# Nanobody substitutions against the GSTU1 C-terminal domain

A helical phenylalanine, flanked by a tryptophan and a tyrosine, formed the centre of this site on the C-terminal domain of the probable glutathione S-transferase GSTU1 from rice (Oryza sativa subsp. indica). All structures and outcomes here came from a structural model and remain plausible predictions, untested by experiment.

Target sequence: AAYARATARFWADYVDRKLYDCGSRLWRLKGEPQAAAGREMAEILRTLEAELGDREFFGGGGGGRLGFVDVALVPFTAWFYSYERCGGFSVEEVAPRLAAWARRCGRIDSVAKHLPSPEKVYDF

Starting nanobody (VHH) sequence: QLQLVESGGGLVQAGGSMRLSCAASGSIINLAMGWHRQAPGKQRELVAAILDEFTLYDDSVKGRFTISRDNTKNTVYLQMNSLKVEDTAVYYCARLRASEDEEDYWGQGTQVTVSS

Predicted starting complex, target first:
């Protein structure tokens, strides 16, 4: 449990820093720097999709429940369309399983808006 | 199935340096890899992790340890400088998963002993 939480925190930190910084550059820059951020974003999404694999969610054994990584990543799903427009790629094409994950999370959006702390979500 | 073999441990004086290696049986590209340690009577703890160029370190080793990887050799390294007695532990290499399922292989570990 302590090991699993530490490794999930690594992935959540990856999202909170790597994806956020890349998304910021993608949104604010223009020209070649923006295009470079777009290519970088596509690679980040592919990496996250590889970690998701066949699971329904990032957390929980057997992929059945939300975990730290899901909670950290869900807010960024609202920006996927903007990333596509600014970066010139399609999330559905580069990371189709991640796109499906985002749709699954969107179906629980009203619950997500009122989610308790990560500890309470974990107990759910 | 990915096999991991740690090497490079041993006895070293406090203040000294040591480099650990983790050889993987296959590609580590796009995998999150980490070094963990377990001191006597303590739980195994994550020391350092790497995914592509992104790294994370435990506060107790920041500035002293550096994790790196060589994708052409399928190898992850841990450069340990300014070693302290409290760094004494068995060090393990492992793939880090976001899932709570622990399906990845751990290596056998390599003992690091720091003498005063």
């Amino acid at each position: 449990a302590a090991y699993a939480r530490a490794t999930a925190r690594f992935w959540a930190d990856y999202v909170d820093r790597k994806l956020y910084d890349c998304g910021s550059r993608l949104w604010r820059l223009k020209g070649e720097p923006q295009a470079a951020a777009g290519r970088e974003m596509a690679e980040i999404l592919r990496t996250l999709e590889a970690e998701l694999g066949d699971r329904e969610f990032f957390g929980g054994g057997g992929g059945g429940r939300l975990g730290f990584v899901d909670v950290a990543l869900v807010p960024f799903t609202a920006w996927f369309y903007s990333y596509e427009r600014c970066g010139g790629f399609s999330v559905e094409e580069v990371a189709p399983r991640l796109a499906a994950w985002a749709r699954r999370c969107g179906r629980i959006d009203s619950v997500a808006k009122h989610l308790p702390s990560p500890e309470k979500v974990y107990d759910f | 199935q990915l096999q991991l073999v740690e090497s490079g441990g041993g006895l070293v004086q406090a203040g000294g340096s040591m480099r650990l290696s983790c050889a993987a049986s296959g590609s580590i590209i796009n995998l999150a890899m980490g070094w963990h340690r377990q001191a006597p009577g303590k739980q195994r703890e994550l020391v350092a992790a790497i995914l592509d160029e992104f790294t994370l370190y435990d506060d107790s080793v920041k500035g002293r340890f550096t994790i790196s990887r060589d994708n052409t050799k399928n190898t992850v390294y841990l450069q340990m400088n300014s070693l302290k007695v409290e760094d004494t532990a068995v060090y393990y290499c492992a793939r880090l998963r976001a899932s709570e399922d622990e399906e990845d292989y751990w290596g056998q570990g390599t003992q690091v002993t720091v003498s005063s």

Numbering runs sequentially along each chain and follows no antibody scheme. In the starting model, that phenylalanine, target F10, was surrounded by binder A32, A49, L51, F54, L56 and L96. CDR2 extended toward target R17 and K18, while CDR3 reached target E51 and the loop beyond it. Each mutant was made from, and compared with, the best design so far, called the reference.

## CDR1 and CDR2 around the aromatic patch

A32→V in CDR1 was predicted to be harmless but offered no advantage, so it was not kept. Alanine and valine both rested against target F10 and W11. Nearby contacts shifted: binder D58 gained a salt bridge to target R9, for example, while binder L96 lost its packing with target T7 and F10. Such gains and losses may have cancelled.

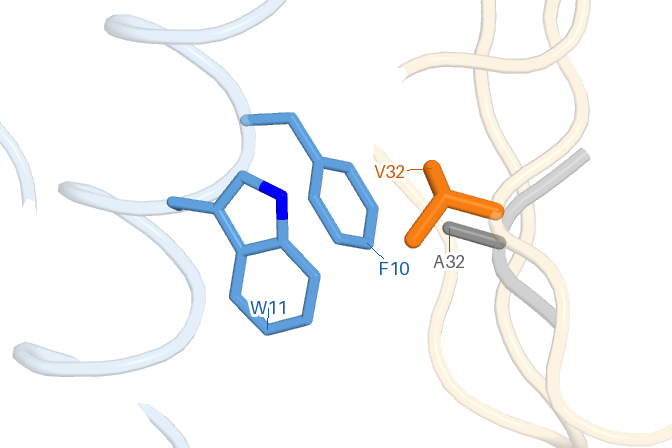
A32→V beside target F10 and W11, with the old side chain in gray, the new one in orange and target residues in blue. Throughout, dashed lines are the polar contacts of just the one model drawn; the text follows the consensus of the predictions, so the two can differ.

With F54→V + D101→S, in CDR2 and CDR3, the modelled interface deteriorated sharply. Binder F54 had covered target F10, D13, Y14 and R17, whereas D101 had only grazed target G61. The mutant could not be placed reliably on the target. Losing the broad ring seemed the likelier cause, although neither substitution was tested alone.

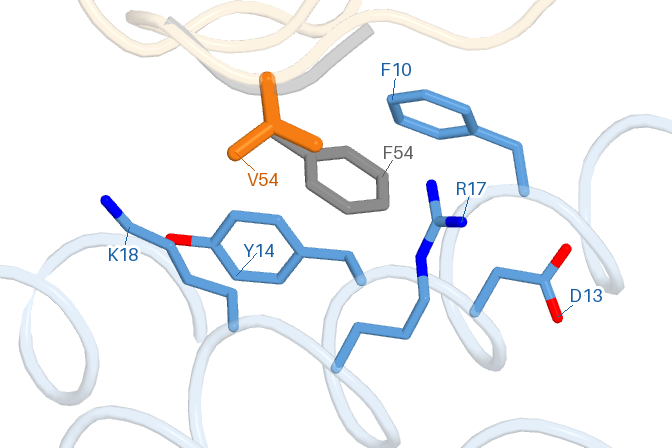
F54→V, with the mutant laid onto the reference pose, among target F10, D13, Y14, R17 and K18.

I50→V in CDR2 left predicted affinity about the same, and isoleucine stayed. Either side chain made only marginal contact with target F10, so removing a methyl group probably changed little of the buried surface.

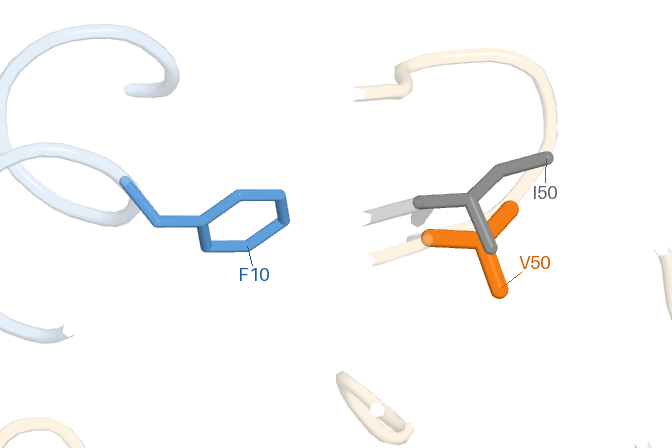
I50→V next to target F10.

D52→N in CDR2 was superior by the score and became the reference. The aspartate had no stable target contact, and the asparagine just reached target T47. Farther away, binder S99 and E100 gained hydrogen bonds to the backbone of target G59. Those bonds may have contributed, as may the removal of a negative charge near target E43.

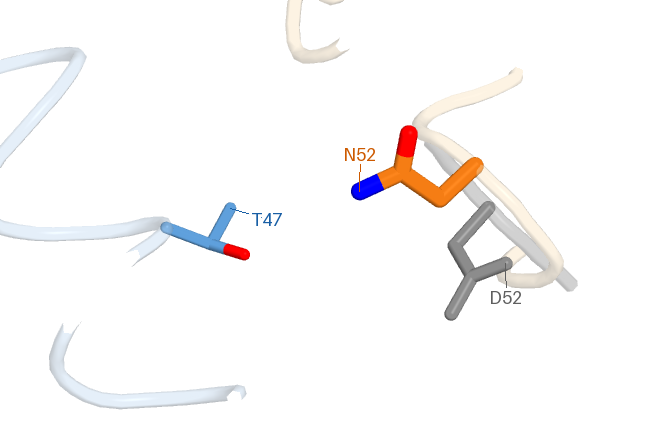
D52→N next to target T47.

Predicted affinity decreased steeply with L51→Y in CDR2. The leucine had nestled among target F10, W11, Y14 and T47, and with tyrosine no dependable binding arrangement emerged. A branched aliphatic side chain apparently suited this largely aromatic hollow, which may have had no room for a longer, rigid ring with a polar tip.

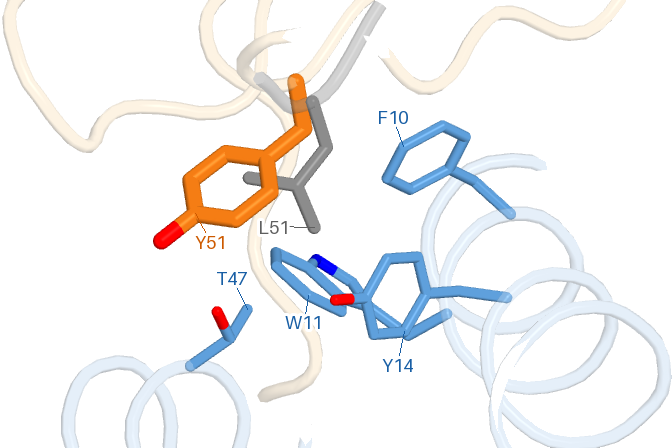
L51→Y among target F10, W11, Y14 and T47.

N52→R was level with the reference by the score and was not carried forward. In place of the asparagine's faint contact with target T47, arginine lay against target E43 and formed a salt bridge with it. An ion pair at the rim can be offset by the cost of desolvating and ordering a long side chain, which may have happened here.

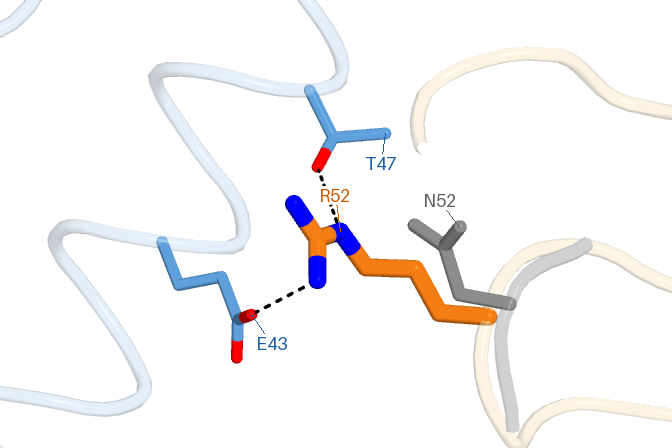
N52→R with target E43 and T47.

The modelled interface neither improved nor deteriorated with F54→Y, so phenylalanine remained. Tyrosine preserved the packing against target F10, Y14 and K18, gave up that against target R17, and added a hydrogen bond to target D13. The shared aromatic ring probably did most of the work.

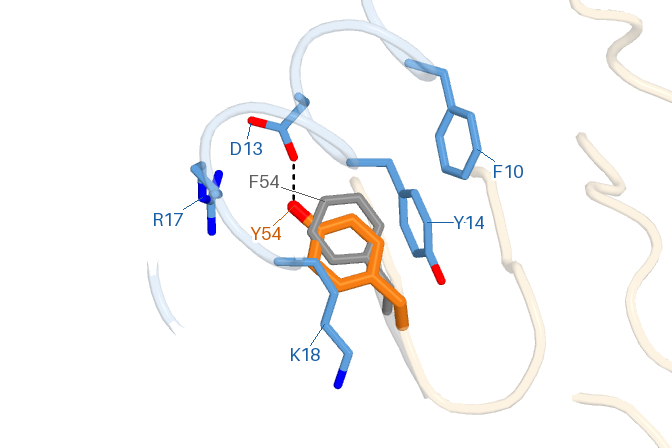
F54→Y against target F10, D13, Y14, R17 and K18.

## CDR2 and the flanks of CDR3

R95→M, at the beginning of CDR3, was predicted to be harmless, and the reference stood. Arginine had lightly brushed target Y3 and E51, while methionine found no lasting partner. Binder F54 also lost its contact with target K18. In this background, neither loss appeared to matter much.

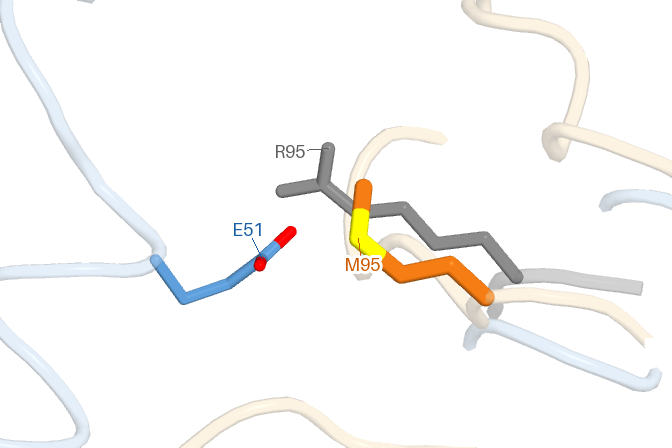
R95→M near target E51.

The CDR2 pair L51→W + N52→L was far inferior by the score. The reference had L51 seated against target F10, W11, Y14 and T47, with N52 at the edge of that threonine, but the mutant had no trustworthy pose. Given the earlier tyrosine result, crowding at position 51 was a reasonable explanation, though a contribution from position 52 could not be excluded.

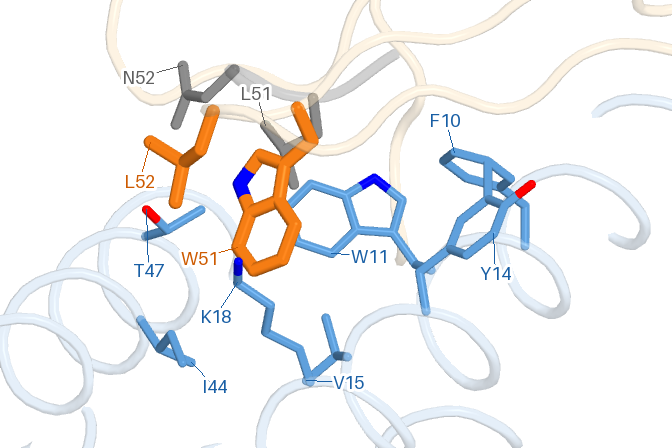
L51→W + N52→L amid target residues including F10, W11, Y14 and T47.

E53→W + E100→W, in CDR2 and CDR3, was predicted to be harmful. Binder E53 had formed a salt bridge with target K18, and its replacement made no consistent contact. At binder position 100, a main-chain hydrogen bond with target G59 gave way to a glancing touch. New backbone hydrogen bonds, from binder T55 to target R17 and binder R97 to target Y3, evidently did not compensate.

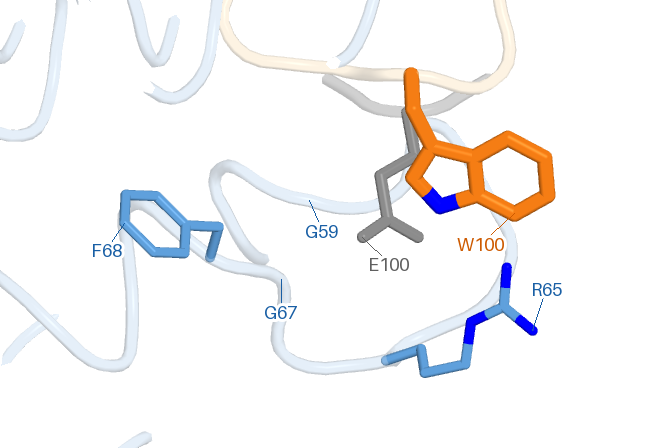
E100→W near target G59, R65, G67 and F68.

The modelled interface improved with E53→D + D104→A, and both substitutions entered the reference. The shorter acid in CDR2 retained the salt bridge to target K18. At the end of CDR3, alanine still leaned on target Y3 but lacked the aspartate's hydrogen bond to it. A less flexible ion pair or less charge beside the tyrosine ring might have helped, but the contacts did not show which substitution was responsible.

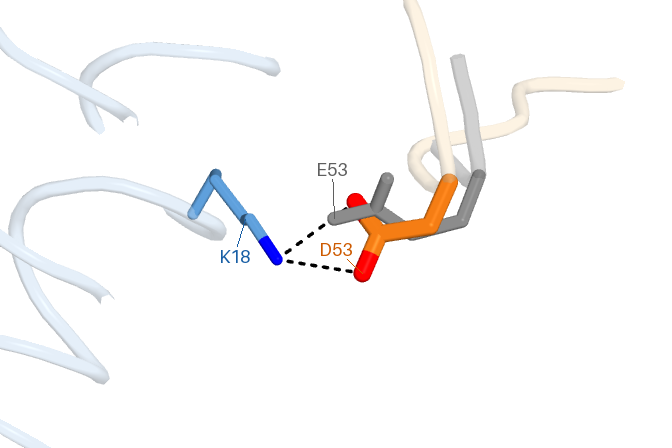
E53→D facing target K18.

## The glycine-rich loop and the charged helix face

R97→P + E100→R in CDR3 made no appreciable difference to predicted affinity and was set aside. Binder R97 had a backbone hydrogen bond to target Y3 and a salt bridge to target E51, but sat near the like-charged target R55. Proline simply packed against target Y3. At position 100, packing with target G67 and a hydrogen bond to the backbone of target F68 were replaced by slight contacts with target A4 and G59. Relief of repulsion may have balanced the lost bonds.

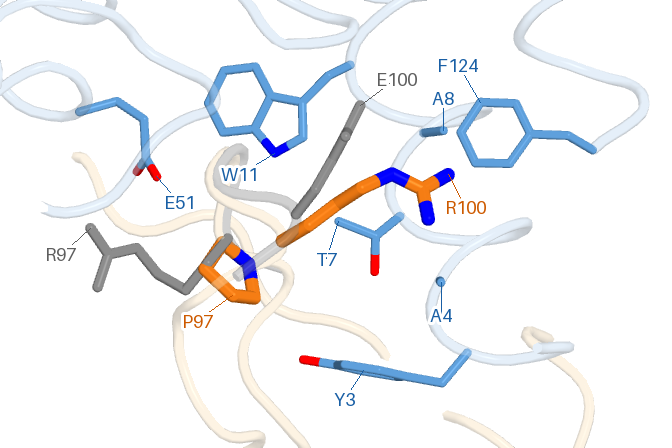
R97→P + E100→R with target residues including Y3, A4, W11 and E51.

E100→T tied with the reference by the score, and glutamate was retained. Threonine exchanged the contacts with target G67 and F68 for a hydrogen bond between its own backbone and that of target G59. This suggested that the target loop could be engaged in more than one way, without needing an acid here.

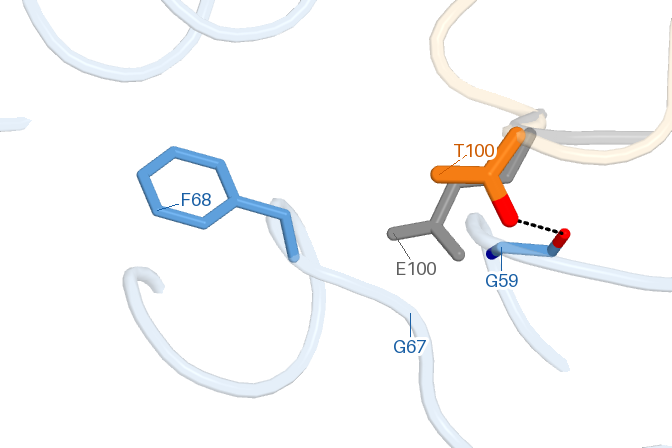
E100→T beside target G59, G67 and F68.

With D53→W in CDR2, predicted affinity decreased. The salt bridge to target K18 disappeared, and tryptophan established nothing steady in its place. This single substitution supported the inference that position 53 benefited from an acid opposite the lysine, and that the earlier double tryptophan mutant had suffered at least partly for the same reason.

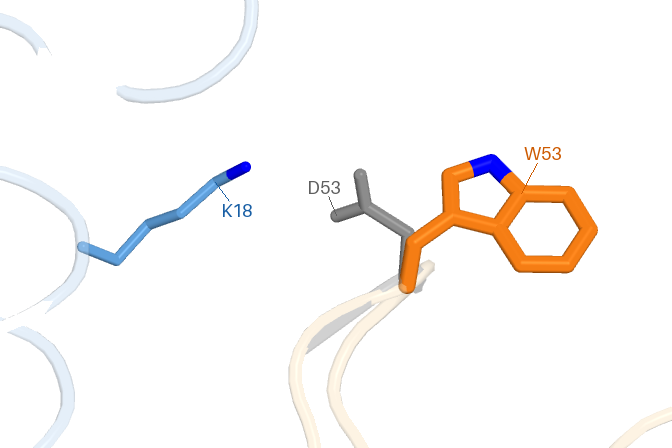
D53→W facing target K18.

F54→H + E100→P was predicted to be harmless, though neither substitution was adopted. Histidine maintained the packing against target F10, Y14, R17 and K18 and formed hydrogen bonds with target D13 and R17. Proline settled against target G59 and G60, where glutamate had engaged target G67 and F68. As with tyrosine, a flat ring at position 54 seemed sufficient, even a polar one.

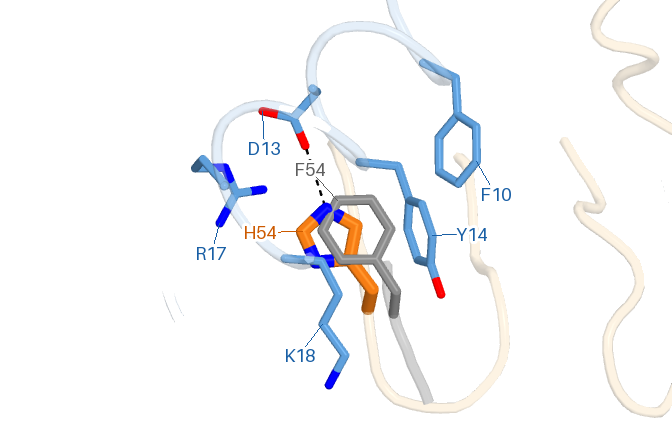
F54→H against target F10, D13, Y14, R17 and K18.

## CDR3 around target E51 and R55

Predicted affinity increased with R97→Y, which became the reference. Tyrosine kept the backbone hydrogen bond to target Y3 and shed both the salt bridge to target E51 and the repulsive approach to target R55. Among other shifts, binder S99 came to lie against target R55, and binder E100 gained a main-chain hydrogen bond with target F58. Removing the charge while preserving the backbone bond may explain the gain, since the earlier proline mutant had removed both.

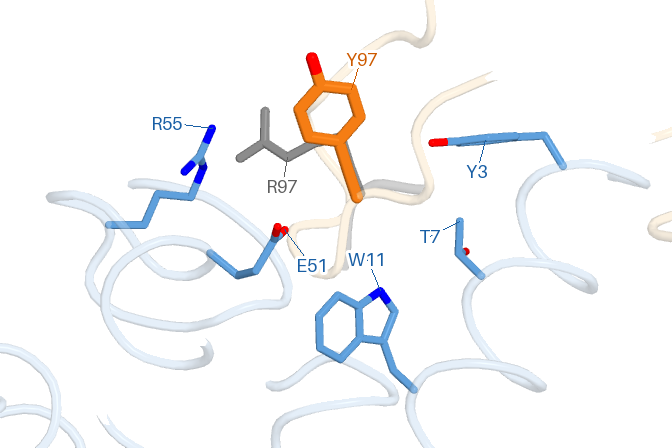
R97→Y with target Y3, T7, W11, E51 and R55.

The modelled interface deteriorated with D101→H. Aspartate had rested on target G60, and histidine added packing and a backbone-directed hydrogen bond at target G61. However, binder A98 lost contact with target F58, and binder E100 lost its hold on target F58 and G59. The local gain may have come at the cost of unseating its neighbours.

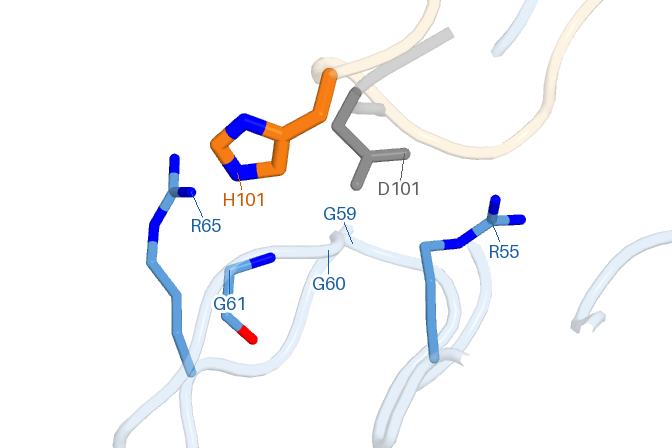
D101→H near target R55, G59, G60, G61 and R65.

A98→L was inferior by the score. Alanine had fitted against target W11, E51 and F58, with a backbone hydrogen bond to the glutamate. Leucine kept all of these and also reached target V69, so its contacts alone did not explain the result. The larger side chain may have strained a tight pocket, and binder D53 also ended up near the like-charged target E43.

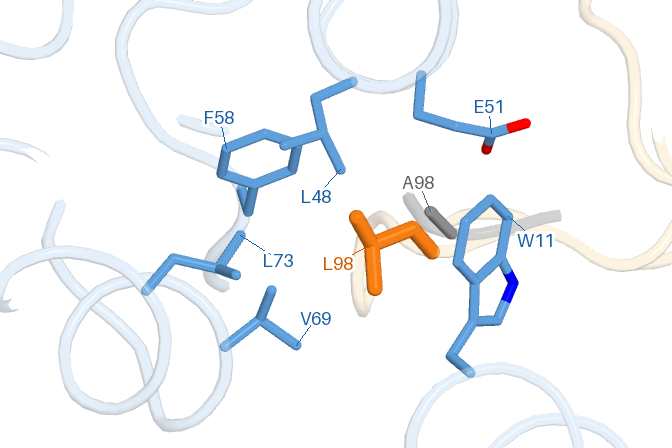
A98→L among target W11, L48, E51, F58, V69 and L73.

E102→M left predicted affinity essentially unchanged and was not kept. Methionine lay along target R55 as glutamate had, but could not form the salt bridge, and binder S99 lost its hydrogen bond to the same arginine. These polar interactions probably added little, perhaps because water competed for them.

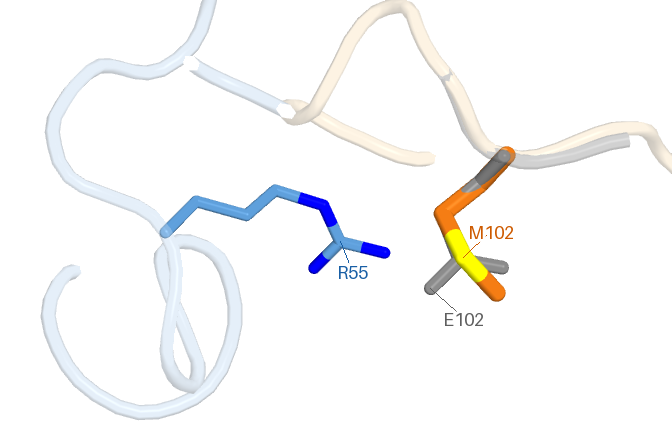
E102→M next to target R55.

## The interface as a whole

The best design combined D52→N + E53→D + R97→Y + D104→A. It was far superior to the starting nanobody by the score, and its interface was modelled with confidence.

Final sequence: QLQLVESGGGLVQAGGSMRLSCAASGSIINLAMGWHRQAPGKQRELVAAILNDFTLYDDSVKGRFTISRDNTKNTVYLQMNSLKVEDTAVYYCARLYASEDEEAYWGQGTQVTVSS

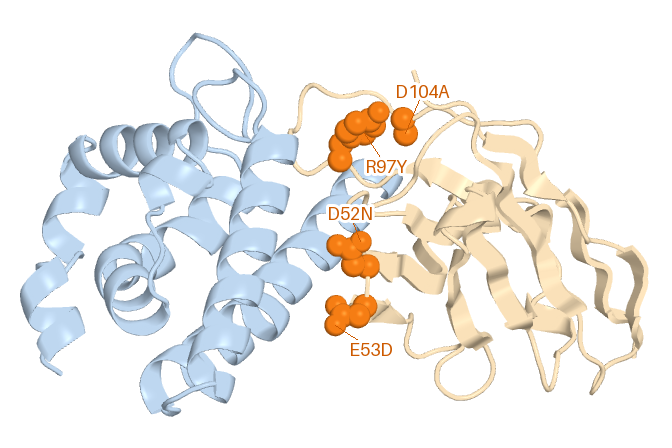
The whole final complex, with the target in pale blue, the binder in pale orange and side chains that differ from the start as orange spheres.

The predictions favored a closely fitted hydrophobic surface around target F10, W11 and Y14, supplied by binder A32, A49, L51, F54, L56 and L96. Within it, they favored leucine at position 51 and a flat ring at 54, where phenylalanine, tyrosine and histidine were all accommodated. Binder A98 suited the space between target W11 and F58, while binder A104 and W106 covered target Y3.

Around that core, the models preferred an acid at binder position 53 opposite target K18, asparagine or arginine over aspartate at 52, and tyrosine over arginine at 97, near target R55. Binder positions 32, 50, 95, 100 and 102 allowed some variation.

The predictions argued against large aromatics at binder position 51, tryptophan at 53, leucine at 98, histidine at 101 and, less certainly, loss of the ring at 54. Matching size in the core and charge at the rim was a better guide to predicted affinity than simply adding contacts.